The binder covers a patch of a META domain-containing protein from Acinetobacter ursingii. This surface consists mainly of strands, with a loop at one end and a helix alongside. The binder lays its first helix across the patch and pairs its first strand with an exposed target strand. All structures and binding outcomes here are computational estimates, and none has been measured.

Target sequence: MLYQQHWVATEINGFQVESSEKTPQIQFDSSSKRFSGSDGCNQIMGSFNTTDDHLSFGQIASTKMMCPDANSLTATQYQQALAKVTSYRASSQLLVLFDQNGQTLIAFKKADT

Starting binder: QKFFSEEEIRETAEEVIENFQDYFRKRPDEPYFYVEVTDPKDPDDPYEYYLRMYFRLDENGELVFVRYKNFKQ

Predicted complex (target, then binder):
């Protein structure tokens, strides 16, 4: 359920993220072990590893566009949260990423097709 | 202090070319692009050490890696 889905962020560190074209998004490719998406300001990509419910992100490559302050803040919080991820839970409609203490870092919903 | 090997840089450049091609093609007015690559060893300061990798679109619209620079903030 993690793969073949386009995920749109709804919460970062317990705070709601406004839905817009600049909302953080992520997609995972199982064959390449690569993720791609947006942090709400810039396009990002990188590698990930997963075993069972564990998930970790490797190095992150990012474009460097200038954005409104609100979008830049969201992008910073999003990338900082990605760096702390150690596990996940995915359903057909919901993806949640957790830190090592089981605290929710980011929640996503399935993107509309 | 070097936190990216030459092999990692080369592999990352191939990844950017493969995955960011469509992103940069939608912005044809920019003559040069760069990406920053971080290794979030400190999640509170993911930009302490980063690699800046420069790319351009060639005359056929294909993304080409130009050079890189290492930075410490």
């Amino acid at each position: 359920m993690l793969y073949q889905q386009h995920w749109v962020a709804t919460e970062i560190n317990g705070f709601q993220v406004e839905s817009s074209e600049k909302t953080p998004q992520i997609q995972f490719d199982s064959s390449s072990k690569r993720f791609s998406g947006s942090d709400g300001c810039n396009q990002i990509m990188g590698s990930f590893n997963t075993t069972d419910d564990h998930l970790s992100f490797g190095q992150i490559a990012s474009t460097k566009m200038m954005c409104p302050d609100a979008n830049s803040l969201t992008a910073t919080q999003y990338q900082q949260a990605l760096a702390k991820v150690t596990s996940y839970r995915a359903s057909s409609q919901l993806l949640v990423l957790f830190d090592q203490n089981g605290q929710t870092l980011i929640a996503f919903k399935k993107a509309d097709t | 202090q070097k936190f990216f090997s030459e092999e990692e840089i080369r592999e990352t450049a191939e990844e950017v070319i493969e995955n960011f091609q469509d992103y940069f093609r939608k912005r044809p007015d920019e003559p040069y692009f760069y990406v920053e690559v971080t290794d979030p060893k400190d999640p509170d300061d993911p930009y302490e050490y980063y690699l800046r990798m420069y790319f351009r679109l060639d005359e056929n619209g294909e993304l080409v890696f130009v050079r890189y620079k290492n930075f410490k903030q």

Each round applies substitutions to the working design, the best binder so far, and is judged against it. Residues belong to the binder unless identified as the target's.

Round 1 makes Tyr23His, Tyr34His and Val37Thr. Helix residue Tyr23 rests on target Gln43, Thr63 and Met65, while strand residues Tyr34 and Val37 meet target Lys64 and Ala61, respectively. Should this be considered a gain-of-binding variant?

Prediction: No, it loses binding. The binder cannot be placed reliably, so its new contacts are unknown. Shrinking the aromatics and making the valine polar may remove too much nonpolar surface.

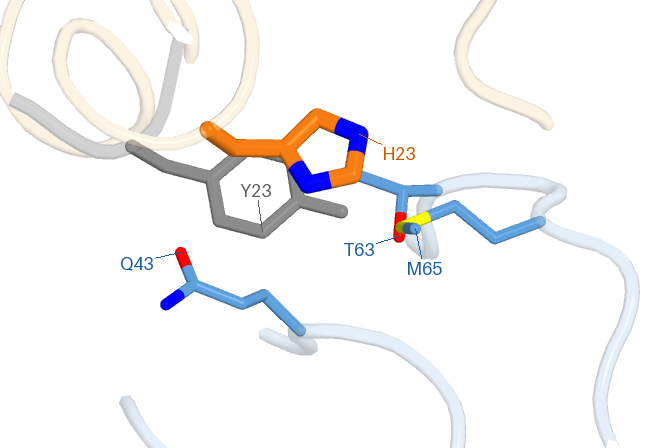
Tyr23His is shown near target Gln43, Thr63 and Met65, with the old side chain gray, the new one orange and target residues blue. Each close-up shows one of several predicted models, with close polar atoms joined by dashes; some don't hold up in repeat predictions, and the text doesn't count them.

Round 2 combines Val37Trp, at the contact with target Ala61, and Asp44Leu, at a loop position with no consistent partner. Is this variant predicted to be the better binder?

Prediction: No, it is predicted worse, and its position on the target is uncertain. Tryptophan may be too large for the valine's space, though it is not tested alone.

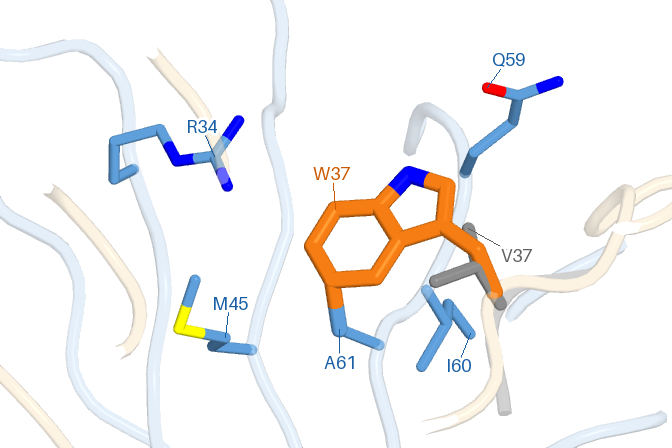
Val37Trp is shown with target Arg34, Met45, Gln59, Ile60 and Ala61.

Round 3 makes Glu15Ile and Phe20Tyr in the helix. Glu15 forms a salt bridge with target Arg34, and Phe20 lies against target Gln43, Ile44, Met45 and Thr63. Is the pair likely to strengthen binding?

Prediction: No, it is probably neutral. Ile15 touches target Arg34 and Met45, while Tyr20 hydrogen-bonds to the target Ile44 backbone but leaves target Thr63. Gains and losses may cancel.

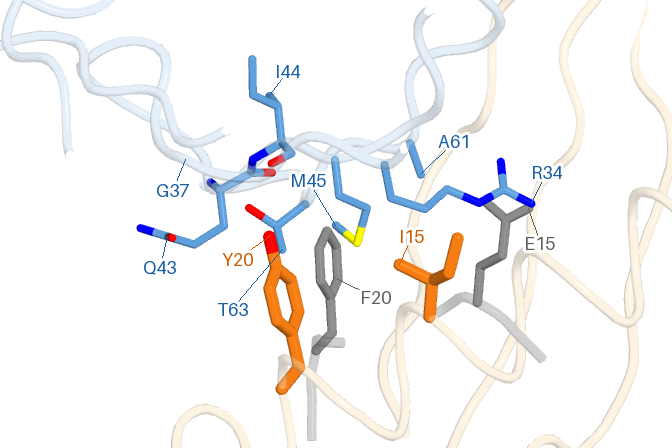
Phe20Tyr and Glu15Ile are shown with target Arg34, Gln43, Ile44, Met45 and Thr63.

Round 4 makes Asn19Ser and Glu36Arg. Asn19 touches target Met45 from the helix. Strand residue Glu36 has a backbone hydrogen bond to target Ser62 and a salt bridge to target Lys64. Would these be worth keeping for binding?

Prediction: Not especially; binding barely changes. Ser19 still meets target Met45, and Arg36 retains the backbone bond while losing target Lys64. The salt bridge appears dispensable.

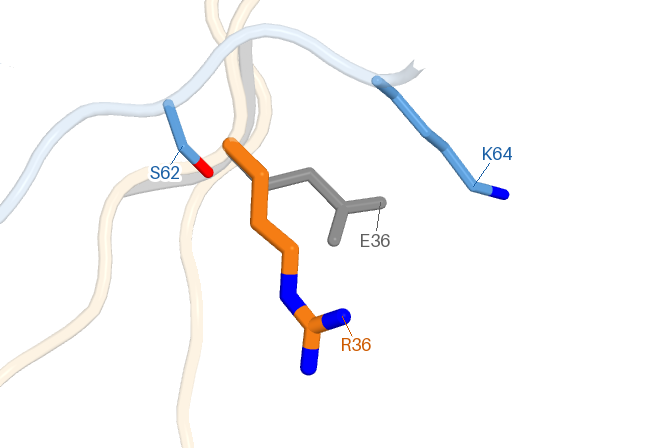
Glu36Arg is shown with target Ser62 and Lys64.

Round 5 makes Val35Lys and Asp39Phe. Val35, in the strand, sits against target Ser62 and Thr63, and loop residue Asp39 touches target Gln59. Do these substitutions compromise binding?

Prediction: Yes, binding is compromised, and no dependable arrangement of the complex emerges. Burying a lysine's charge between the chains could be costly, but Phe39 may also contribute.

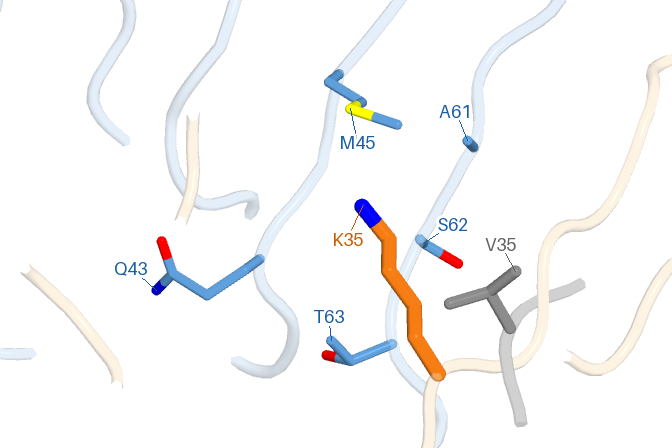
Val35Lys is shown with target Gln43, Met45, Ala61, Ser62 and Thr63.

Round 6 makes Glu15Tyr, at the salt bridge to target Arg34, and Thr38Ile, where the strand's backbone bonds to target Ile60. Does this count as a gain-of-binding variant?

Prediction: No, binding is neutral. Tyr15 lies against target Arg34 and Met45, and Ile38 preserves the backbone bond. Packing again seems able to replace the charge pair.

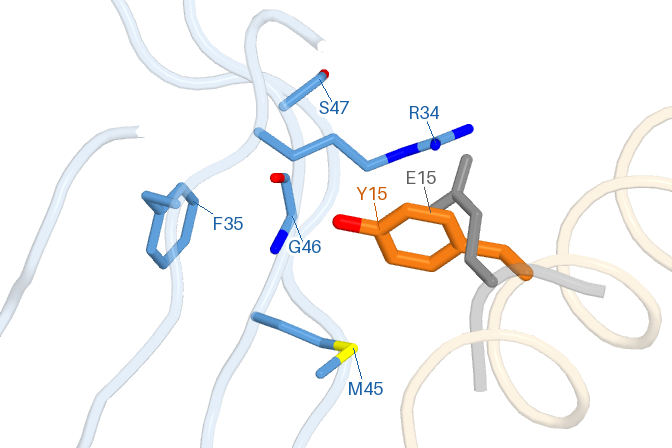
Glu15Tyr is shown with target Arg34, Phe35, Met45, Gly46 and Ser47.

Round 7 makes Asn19Tyr and Lys41Ser. Asn19 touches target Met45, while loop residue Lys41 has no regular partner. Is this version predicted to bind better?

Prediction: Yes, it is predicted better and becomes the working design. Tyr19 covers target Met45 and reaches target Ser36, whereas Ser41 stays off the target. The ring's broader coverage is a plausible cause, although the substitutions are not separated.

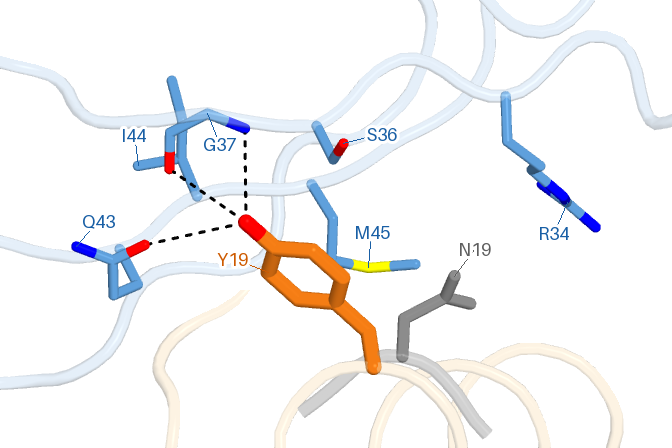
Asn19Tyr is shown with target Arg34, Ser36, Gln43 and Met45.

Round 8 makes Glu15Asp and Tyr23Trp. Glu15 pairs with target Arg34, and Tyr23 spans target Gln43, Thr63 and Met65. Is stronger binding likely?

Prediction: No, the effect is probably neutral. Asp15 keeps the salt bridge and adds target Met45, while Trp23 meets the same partners as tyrosine. There seems to be room for a larger ring, with no evident reward.

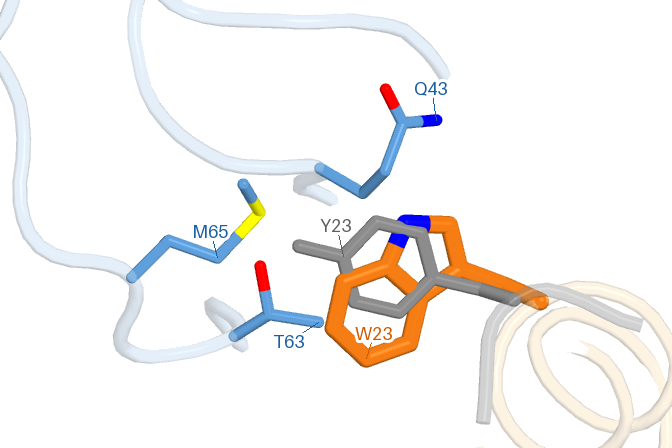
Tyr23Trp is shown with target Gln43, Thr63 and Met65.

Round 9 makes Phe20His and Pro46Ser. Phe20 nestles among target Gln43, Ile44, Met45 and Thr63, while loop residue Pro46 only grazes target Ala83. If adopted, would they benefit binding?

Prediction: No, binding declines sharply, leaving the binder's placement unresolved. A smaller, more polar ring probably suits this central site poorly, and losing proline may also loosen the loop.

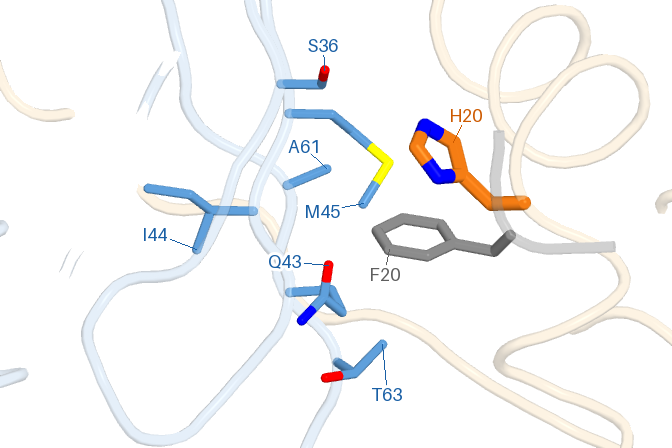
Phe20His is shown with target Ser36, Gln43, Ile44, Met45, Ala61 and Thr63.

Round 10 makes Tyr23Phe and Tyr34Glu. Tyr23 contacts target Gln43, Thr63 and Met65, and Tyr34 leans on target Lys64. Does binding suffer?

Prediction: It doesn't; it strengthens, and both substitutions join the working design. Phe23 keeps the same partners without a hydroxyl. Glu34 stays against target Lys64 and adds a backbone hydrogen bond to it, while Glu8 gains a hydrogen bond to target Gln59. Longer strand pairing and an acid near the lysine may both help.

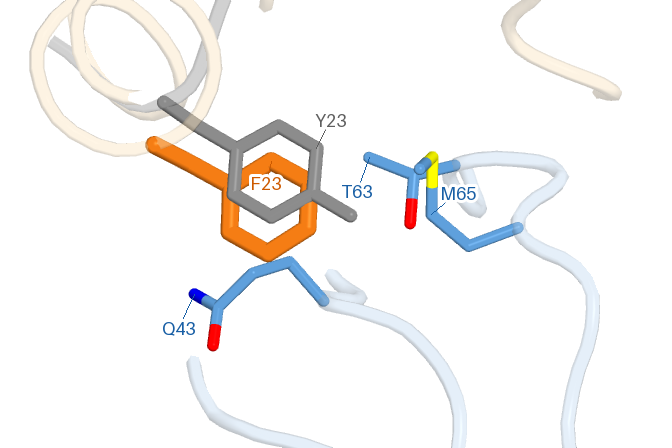
Tyr23Phe is shown with target Gln43, Thr63 and Met65.

Round 11 makes Val16Trp and Glu36Asn. Val16, in the helix, brushes target Met45 and Ala61. Glu36 bonds to the target Ser62 backbone and pairs with target Lys64. Should this be called a gain-of-binding variant?

Prediction: No, it loses binding. Trp16 packs more fully against the valine's partners, but Asn36 loses both of its own and merely skims target Ile60. The bulky tryptophan may displace the strand, or asparagine may favor strand geometry less.

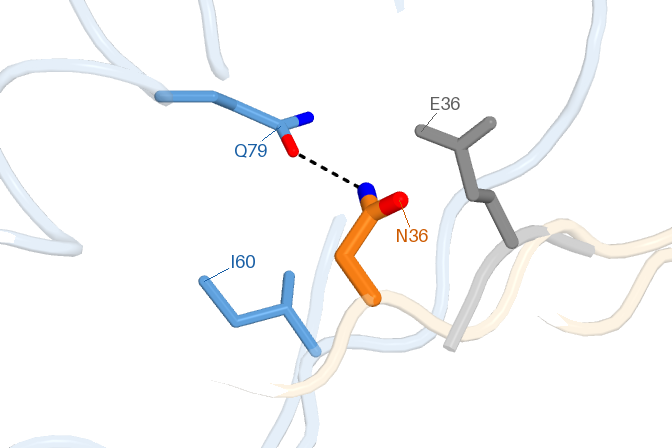
Glu36Asn is shown with target Ile60 and Gln79, with the old binder superimposed on the new pose.

Round 12 makes Glu15Leu, Thr38Ile and Pro40Tyr. Glu15 pairs with target Arg34, Thr38 bonds to the target Ile60 backbone, and loop residue Pro40 rests on target Gly58, Ile60 and Ala83. Is this predicted to be the better binder?

Prediction: No, it is predicted comparable. Leu15 meets target Arg34 and Met45, and Ile38 keeps the backbone bond. Tyr40 hydrogen-bonds to target Gln79 and the target Gly58 backbone, yet these additions bring no net advantage.

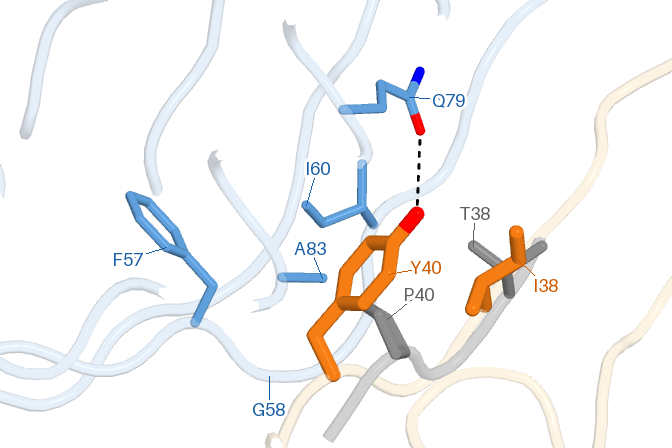
Pro40Tyr and Thr38Ile are shown with target Phe57, Gly58, Ile60, Gln79 and Ala83.

Round 13 makes Phe4Leu, Phe23Val and Glu36Leu. Loop residue Phe4 touches target Gln59, Phe23 spans target Gln43, Thr63 and Met65, and Glu36 engages target Ser62 and Lys64. Are these likely to strengthen binding?

Prediction: No, they are probably neutral. Leu4 hardly reaches its partner, and Val23 retains only target Gln43. Leu36 preserves the backbone bond, while Glu34 now forms a salt bridge with target Lys64. Intact strand pairing may cushion the lost packing.

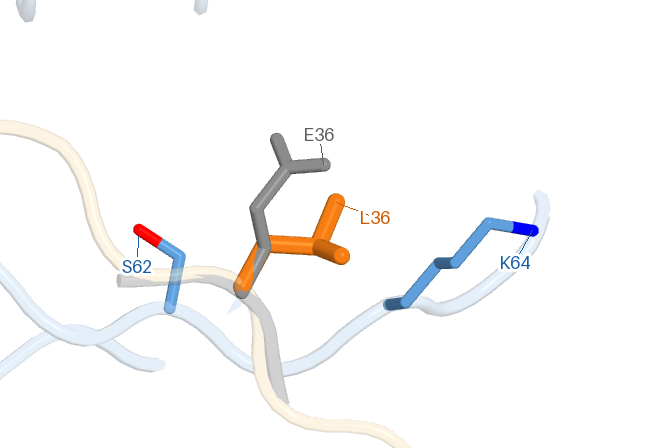
Glu36Leu is shown with target Ser62 and Lys64.

Round 14 makes Glu15Leu and Thr38Ile, again at the salt bridge to target Arg34 and the backbone bond to target Ile60. Would this pair be worth keeping?

Prediction: Yes, binding improves, and the working design takes both. Leu15 lies against target Arg34 and Met45, and Ile38 adds packing against target Ile60, probably enlarging the nonpolar interface. Round 12 differs only by Pro40Tyr, so that substitution appears to cancel the benefit.

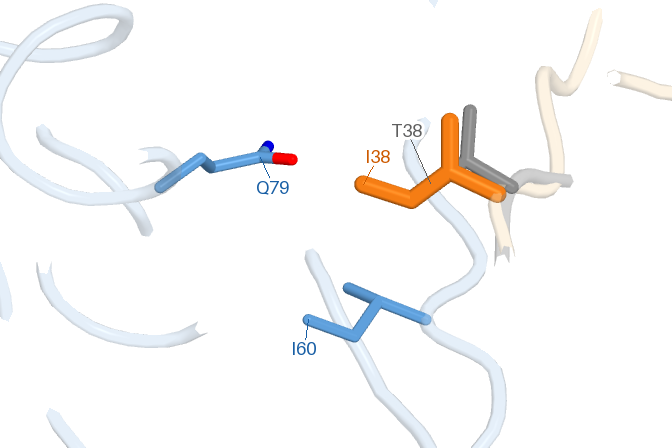
Thr38Ile is shown with target Ile60 and Gln79.

Round 15 makes Phe4Tyr, Arg27Asn and Val37Ile. Phe4 touches target Gln59, loop residue Arg27 touches target Met65, and Val37 touches target Ala61. Is binding compromised?

Prediction: Yes, binding weakens. Tyr4 makes only glancing contact, Asn27 loses its hold, and Ile37 extends to target Gln59. Thinner contact at the edges or crowding at position 37 could be responsible.

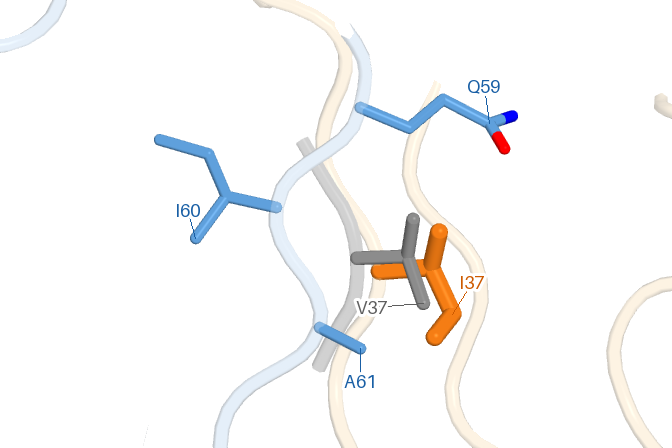
Val37Ile is shown with target Gln59, Ile60 and Ala61.

Round 16 makes Val37Ile and Ile38Leu. Val37 rests on target Ala61, and Ile38 both bonds to and packs against target Ile60. Is this a gain-of-binding variant?

Prediction: No, it loses binding by a wide margin. Ile37 again reaches target Gln59. Leu38 keeps the backbone bond but loses the packing, and Leu15 leaves target Met45. Exact shape seems to matter here, since both replacements are just as nonpolar in character.

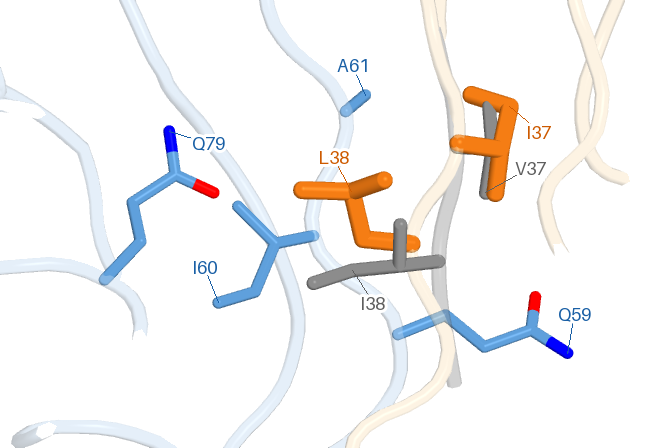
Ile38Leu and Val37Ile are shown with target Gln59, Ile60, Ala61 and Gln79.

Round 17 makes Phe24Leu and Pro40Tyr. Phe24 meets target Thr63 from the helix, and Pro40 sits on target Gly58, Ile60 and Ala83. Is this variant predicted to bind better?

Prediction: No, it is predicted worse. Leu24 only brushes target Thr63 and Met65, while Tyr40 again hydrogen-bonds to target Gly58 and Gln79. The lost aromatic packing and the lost rigidity of proline may outweigh those bonds.

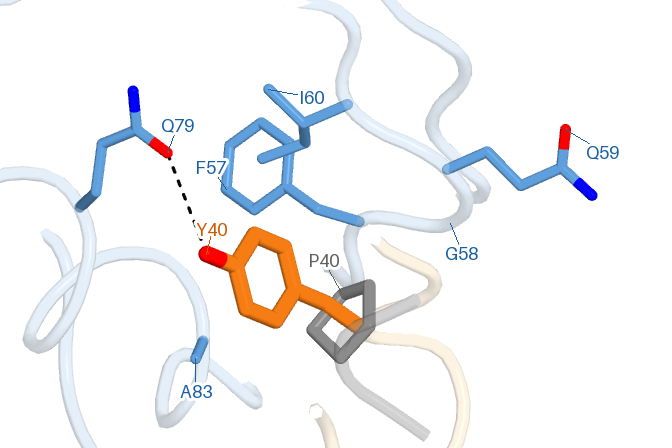
Pro40Tyr is shown with target Phe57, Gly58, Ile60, Gln79 and Ala83.

Round 18 makes Arg27His and Asp45Lys, both in loops. Arg27 touches target Met65, and Asp45 has no lasting target contact. Are they likely to strengthen binding?

Prediction: Yes, that is likely, and both enter the working design. His27 stays against target Met65, and Lys45 still has no steady partner. The contacts do not explain the gain.

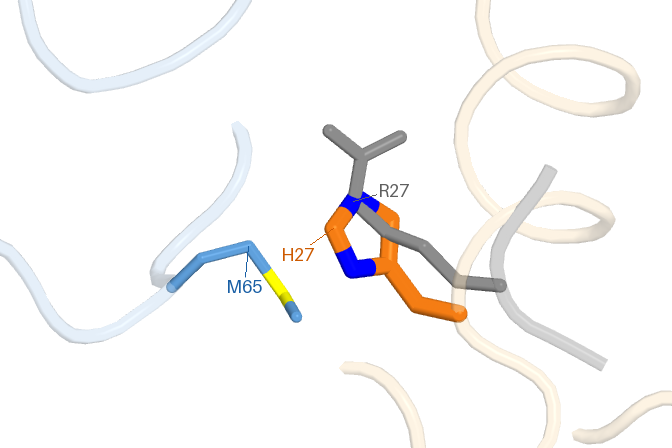
Arg27His is shown with target Met65.

Round 19 makes Glu30Arg, Tyr50Ile and Gln73Asn. Loop residue Glu30 touches target Met65. Neither Tyr50, in the second strand, nor terminal Gln73 consistently contacts the target. Would these be worth adopting?

Prediction: Yes, binding improves, and all are kept. Arg30 remains against target Met65, Ile50 and Asn73 stay off the target, and Glu8 recovers its hydrogen bond to target Gln59. The effect may be indirect, and its source is unclear.

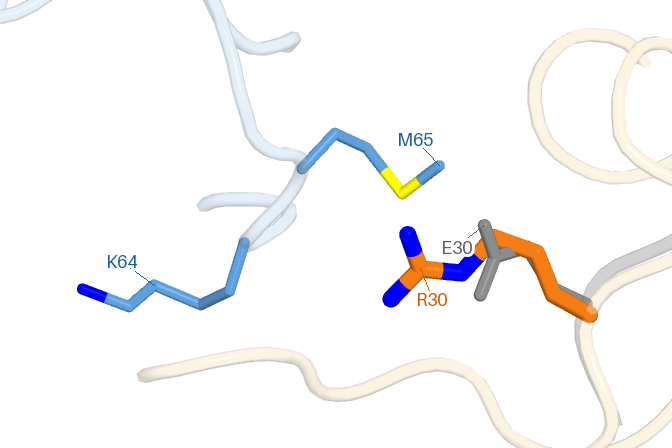
Glu30Arg is shown with target Lys64 and Met65.

This working design is the best overall, carrying the substitutions from rounds 7, 10, 14, 18 and 19. It is predicted to bind far better than the starting binder, with a confidently modelled interface.

Final binder: QKFFSEEEIRETAELVIEYFQDFFRKHPDRPYFEVEVIDPSDPDKPYEYILRMYFRLDENGELVFVRYKNFKN

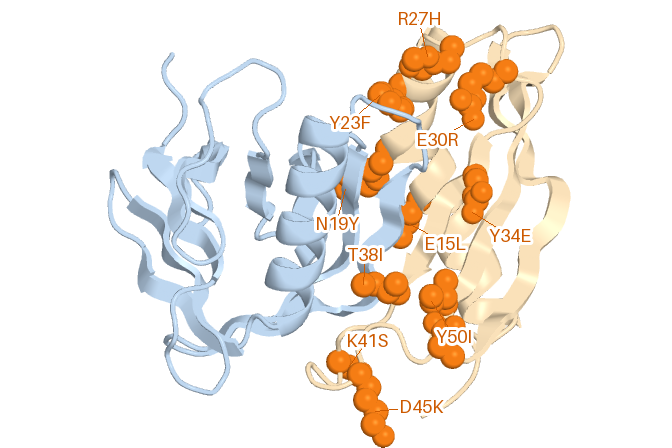
The final complex shows the target in pale blue and the binder in pale orange, with side chains that differ from the start as orange spheres.

The predictions favor a binder that pairs its strand with the target's, through backbone bonds from Glu34, Glu36 and Ile38 to target Lys64, Ser62 and Ile60. Beside those bonds they favor close-fitting nonpolar side chains: valine over target Ala61 at position 37, isoleucine at 38 and proline at 40.

In the helix they favor leucine at 15 and tyrosine at 19 over target Met45, and phenylalanines at 20, 23 and 24 around target Thr63, with position 23 fairly tolerant. Loop residues His27 and Arg30 cover target Met65. The salt bridges from positions 15 and 36 appear optional.

The predictions argue against histidine at 20, lysine at 35, extra bulk at 16 or 37, leucine at 38 and tyrosine at 40. Most of these cautions come from combined substitutions, so they are tentative, but together they favor preserving the strand pairing and the snug packing around it.